Editing a minibinder against a PqqD family protein

The target is a PqqD family protein from Alphaproteobacteria.

Target sequence: MIERRGDWLSARVGDEIMMMSAEKGNYLGVNEVGARIWELIETPSDLDTVCATLQREFVIEPDICRAEVEIFLEQMEKHGAVAITRA

Starting binder: SNNEGPDGFSATDDPKEFLKVFLRKFAANLPDKKIKKEVKKIVKDFIKKLEAGKESVADLIKDIIKKLKKALKGDPKSLKKVLKMLYAVLKALQ

The predicted pose of the binder on its target:
């Protein structure tokens, strides 16, 4: 289960998203695929659902897609923007 | 860019760096060519003053908000987007 965390405010600029957190004093920029992942987890979602959606919308090999999503989510979790619950 | 990996993720704790990147990208992605040209000039002047360091960042944000309200009258969707971020940064600085 993947869900948004923190007070992150976001704005789409072109195909990217710029984000800021007043509480954390941090700012993030994410590319087109990361921006789509952020949108897909507006409501809690699981990794398989996110990956399936991205594979339908982008030309990405399945195993590459999963690896890139996991890396992105680890970065977002590190900055307190998502929570990943496994059980 | 073309299917670049996850290196498209960036992070900073410097409001000046964020404002420069955000406003340049915002201006470049405006749909109306006439409004885009005007907003690019406004953003360029803002960045010049920001880098000069003679005025507070908060005062510069207040100034660009006034200019953008006028320049983006014809694009209220884009105006709402930029103001949301600028007010949030301004609030965090105070």
């Amino acid at each position: 289960m993947i869900e948004r965390r923190g007070d992150w405010l976001s704005a789409r600029v072109g195909d990217e998203i710029m984000m800021m957190s007043a509480e954390k004093g941090n700012y993030l920029g994410v590319n087109e695929v990361g921006a789509r992942i952020w949108e897909l987890i507006e409501t809690p979602s699981d990794l398989d659902t996110v990956c399936a959606t991205l594979q339908r919308e982008f030309v990405i090999e399945p195993d590459i897609c999963r690896a890139e999503v996991e890396i992105f989510l680890e970065q977002m979790e590190k900055h307190g923007a998502v929570a990943i619950t496994r059980a | 860019s073309n299917n670049e990996g996850p290196d498209g993720f960036s992070a900073t704790d410097d409001p000046k760096e964020f404002l420069k990147v955000f406003l340049r990208k915002f201006a470049a992605n405006l749909p109306d060519k006439k409004i885009k040209k005007e907003v690019k000039k406004i953003v360029k002047d803002f960045i010049k003053k920001l880098e000069a360091g003679k005025e507070s960042v908060a005062d510069l944000i207040k100034d660009i908000i006034k200019k953008l309200k006028k320049a983006l009258k014809g694009d209220p969707k884009s105006l709402k987007k930029v103001l949301k971020m600028l007010y949030a940064v301004l609030k965090a600085l105070q």

Every structure and outcome here is a computed prediction, not a laboratory measurement.

The first variant is G8S, at a binder loop glycine that only grazes target G29, V30 and N31. The predicted effect on binding is neutral, so glycine stays. The serine rests against N31 and shares a backbone hydrogen bond with it, apparently to little advantage.

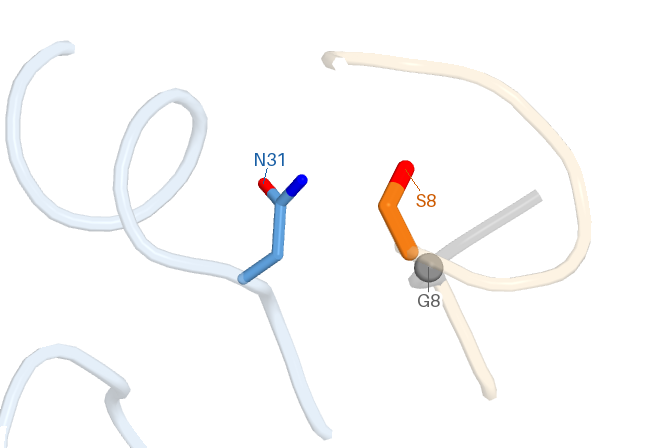
G8S beside target N31, with the old residue in gray, the new one in orange and target residues in blue. Dashes in these pictures mark polar contacts in a single prediction; the text follows the consensus of the predictions, so the two can differ.

M85F changes a methionine in the binder's fourth helix that lies against target S10, A11 and M20. It is predicted to be neutral for binding and is not kept. The ring holds those contacts and adds target L9, M18 and M19, so touching more residues need not make a better design.

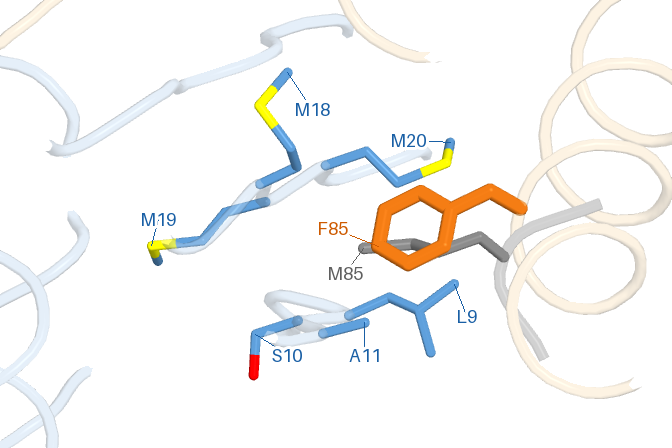
M85F among target L9, S10, A11, M18, M19 and M20.

K25E reverses a charge in the binder's first helix, where the lysine touches target V13 and forms a salt bridge with E16. The binder is expected to be far less potent, and the edit is dropped. The variant cannot be placed reliably on the target, plausibly because an attraction to E16 has become a repulsion.

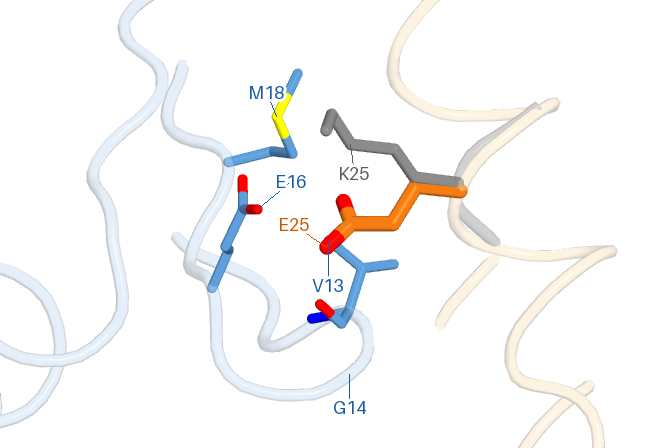
K25E overlaid on the earlier design's pose, near target V13, G14, E16 and M18.

D13F replaces a binder loop aspartate at the fringe of target G25, N26 and Y27. The computed verdict is strongly unfavorable, so aspartate stays. No reliable binding arrangement emerges, leaving no contacts to explain the loss, though the loop may be a poor place for a bulky hydrophobic ring.

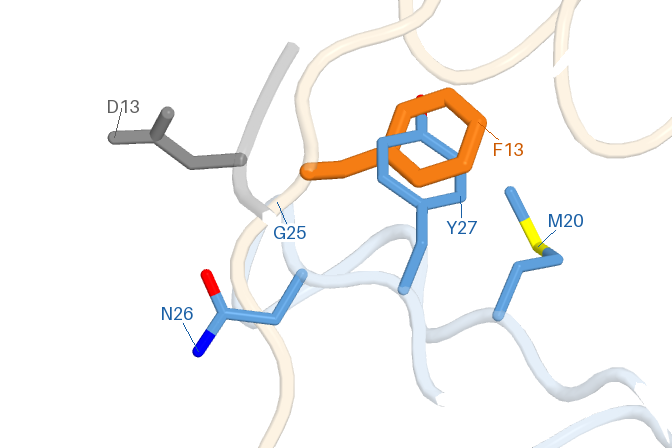
D13F overlaid on the earlier design's pose, near target M20, G25, N26 and Y27.

M85I puts a branched side chain in place of the binder methionine facing target S10, A11 and M20. Predicted binding is about the same, and methionine is retained. Isoleucine touches only target L9 and A11, which suggests that this site accepts several hydrophobic shapes.

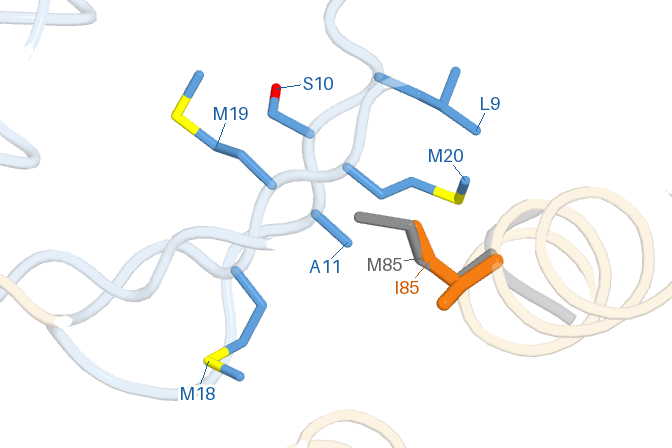
M85I with target L9, S10, A11, M18, M19 and M20.

A turn further along that helix, V89I enlarges a valine that scarcely reaches target M20 and Y27. The edit is predicted to make the binder more potent and is carried forward. Isoleucine now meets Y27, while binder F18 picks up target M19 and binder K25 picks up target M18. The extra carbon probably closes a small gap.

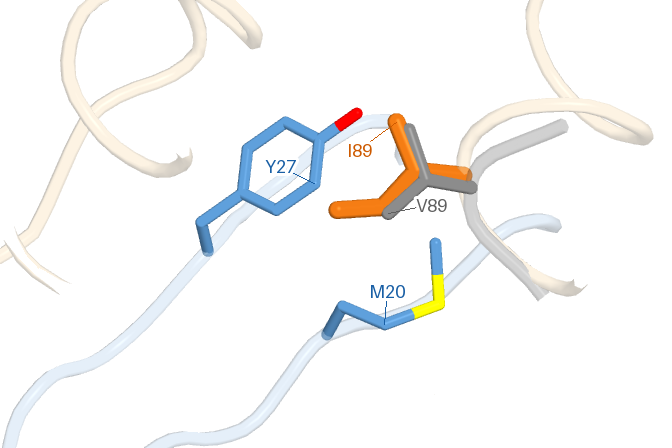
V89I beside target M20 and Y27.

On this new background, F22M replaces a first-helix ring that sits against target V13 and M18. The modelled effect on binding is very unfavorable, and phenylalanine stays. Methionine keeps M18 but lets go of V13, and among other shifts binder I89 loses target Y27. A flexible chain seems unable to fill the space as the rigid ring does.

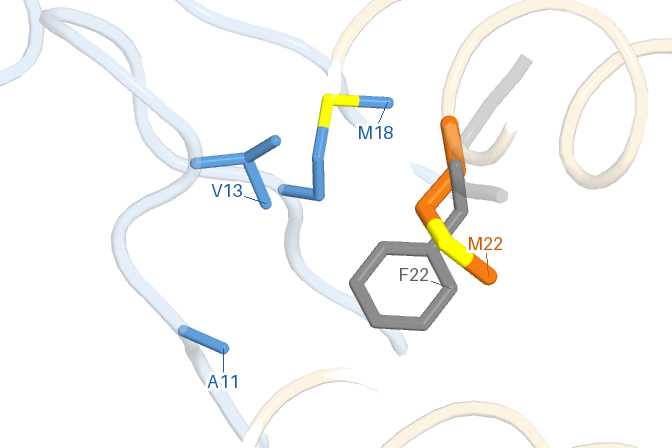
F22M with target A11, V13 and M18.

E4Y alters a loop residue near the binder's N terminus that has no persistent contact with the target. It is predicted to be neutral relative to the best design so far and is set aside. Tyrosine finds no lasting partner either, and binder D7 loses a backbone hydrogen bond to target N31 at no evident cost.

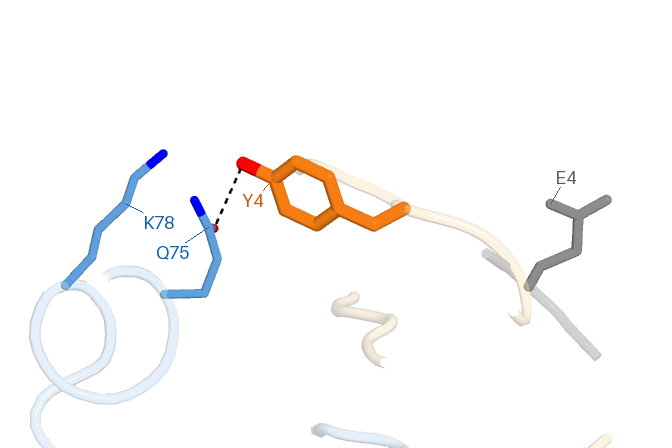
E4Y near target Q75 and K78, with the earlier binder overlaid on the new pose.

D32N removes the charge from another binder loop residue with no regular target partner. Expected potency is about equal, so aspartate remains. Asparagine also stays clear of the target, which probably explains the indifference.

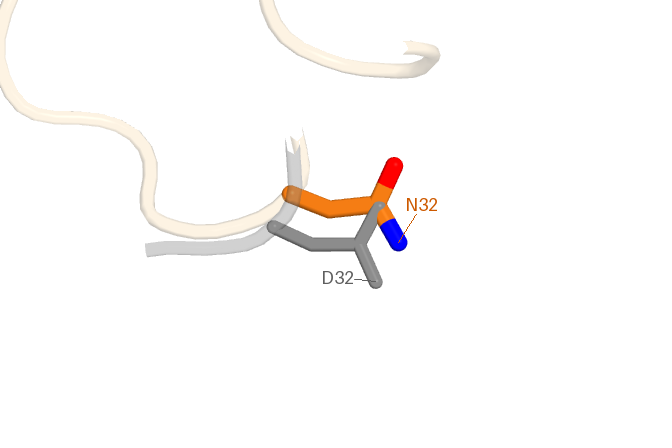
D32N, with no target residue near enough to be drawn.

S10F falls in the binder's strand, where the serine shares a backbone hydrogen bond with target G29. The computed verdict is favorable, and the edit joins V89I in the best design so far. Phenylalanine preserves that bond and settles against target M18 and G29, although binder K25 loses target V13. The gain likely comes from adding hydrophobic packing to an intact strand pairing.

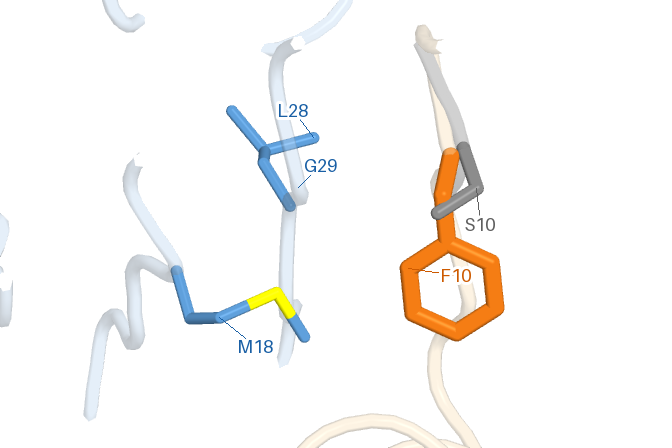
Binder edit S10F with target M18, L28 and G29.

E4Y now returns on this background, where the loop glutamate still has no settled target contact. It is predicted to be neutral for binding and is left out. This time tyrosine reaches target N31, but binder A11 loses target H79. The two changes may cancel, or both may be minor.

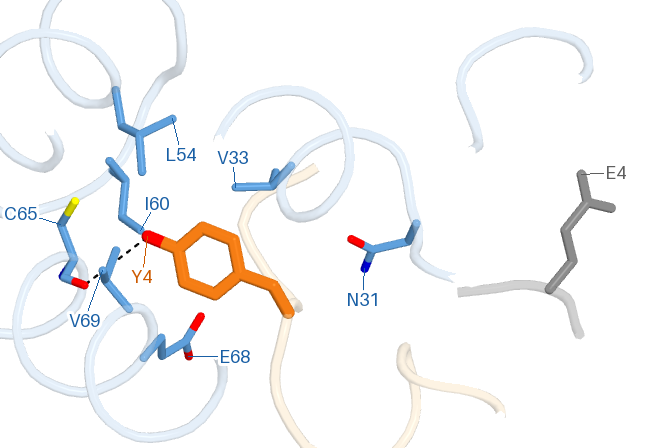
E4Y near target N31, V33, E68 and V69, with the earlier binder overlaid on the new pose.

F18Y adds a hydroxyl to a ring in the binder's first helix that contacts target M18, M19 and Y27. The binder is expected to be much less potent, so the edit is rejected. Tyrosine keeps M18 and Y27 but loses M19, and binder F10 comes away from M18. A polar tip is probably hard to accommodate in this hydrophobic cluster.

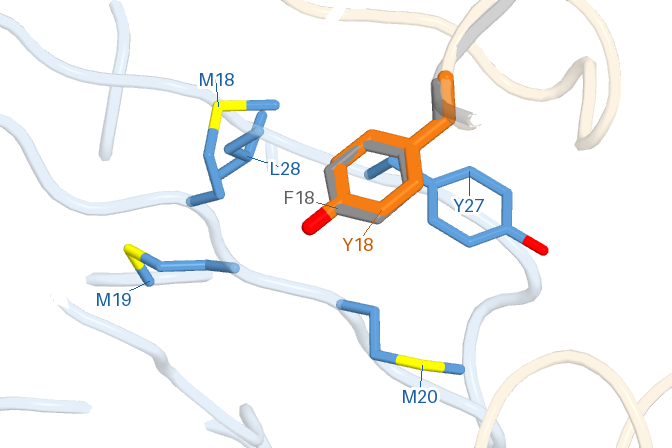
F18Y among target M18, M19, M20, Y27 and L28.

K84H replaces a fourth-helix lysine that leans on target L9 and donates a hydrogen bond to the backbone of target S10. The modelled verdict is neutral, and lysine stays. Histidine keeps L9, which binder M85 now touches too, but lacks the hydrogen bond, suggesting that this bond is dispensable.

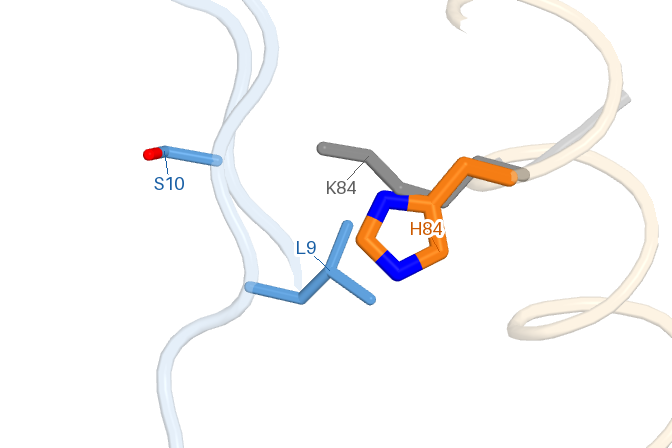
K84H beside target L9 and S10.

K25E is tried again, with the binder lysine now touching target M18 and still paired with E16. It is predicted to be detrimental to binding and is discarded. Here the glutamate is modelled close to E16, supporting the idea of charge repulsion. Binder F10 also loses target M18, and binder N29 loses target V13.

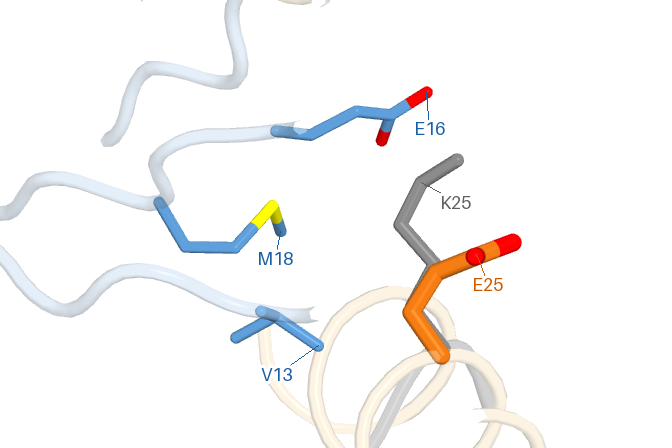
K25E with target V13, E16 and M18.

K25Y puts an uncharged ring in place of that same lysine beside target E16 and M18. Predicted potency falls sharply, and lysine is retained. Tyrosine lies against target V13 and E16 but cannot form the salt bridge, and binder F10 again loses M18. Together, the two substitutions suggest that the positive charge matters here.

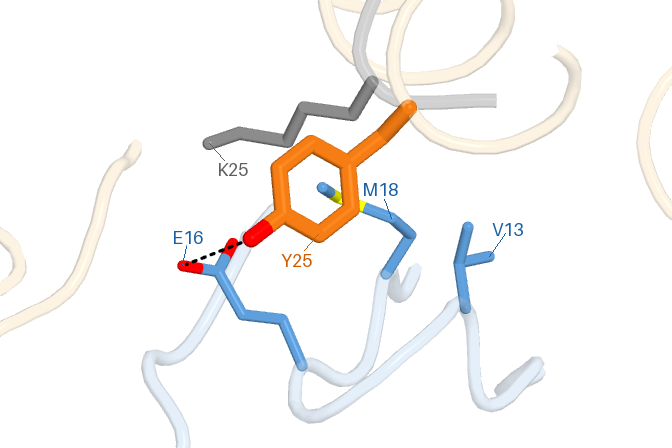
K25Y with target V13, E16 and M18.

P15I changes a proline in the binder's first helix that rests on target Y27. The computed verdict is unfavorable, so proline stays. Isoleucine still touches Y27, but binder I89 no longer does. The compact proline may let both helices reach that tyrosine at once.

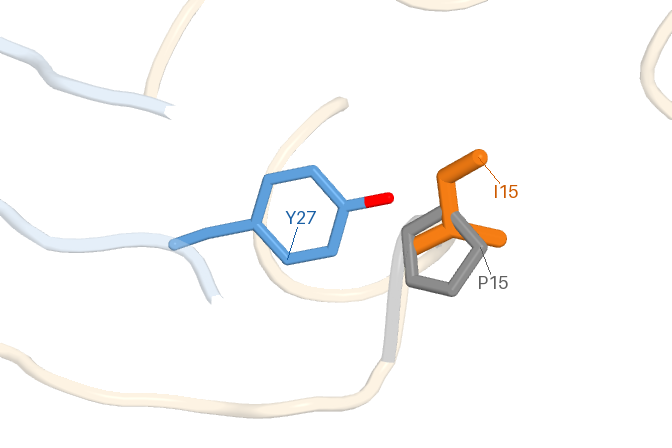
P15I beside target Y27.

F9I trims a binder strand residue that contacts L28 and V30 on a target strand and F72, Q75, M76 and H79 on a target helix. It is predicted to be beneficial for binding and is kept. Isoleucine retains only F72, Q75 and M76. Elsewhere, binder D7 gains target Q75, binder K25 regains target V13, and binder A11 loses target H79. The contacts alone do not explain the gain, but a smaller, beta-branched residue may suit the strand and fit more easily against the helix.

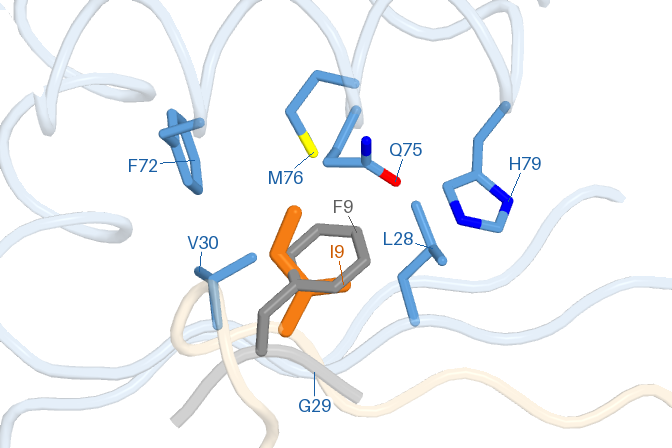
F9I with target L28, G29, V30, F72, Q75, M76 and H79.

The best design overall carries F9I, S10F and V89I. It is predicted to bind far better than the starting design, with a confidently modelled interface.

Final binder: SNNEGPDGIFATDDPKEFLKVFLRKFAANLPDKKIKKEVKKIVKDFIKKLEAGKESVADLIKDIIKKLKKALKGDPKSLKKVLKMLYAILKALQ

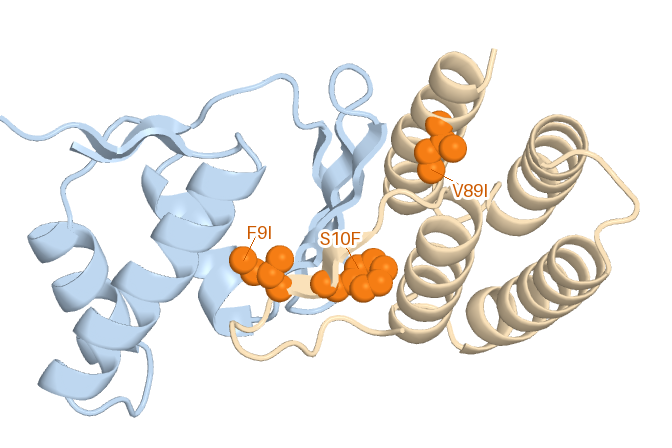
The final complex, with the target in pale blue, the binder in pale orange and side chains that differ from the start as orange spheres.

The predictions favor a binder that pairs a strand with the target's, through backbone hydrogen bonds from binder positions 10 and 12 to target G29 and Y27. On that strand they prefer isoleucine to phenylalanine at position 9, facing target F72, Q75 and M76, and phenylalanine to serine at position 10, against target M18. In the binder's first helix they favor proline at 15 on target Y27, phenylalanines at 18 and 22 around target M18, and a positive lysine at 25 opposite target E16. In the fourth helix, position 89 does better with enough hydrophobic bulk to reach target Y27, while 85 accepts methionine, phenylalanine or isoleucine and 84 accepts lysine or histidine.

The edits tried at binder loop positions 4, 8 and 32 make little predicted difference. The changes to avoid, on these predictions, are a bulky ring at 13, isoleucine at 15, a hydroxyl on the ring at 18, a flexible chain in place of the ring at 22, and loss or reversal of the charge at 25.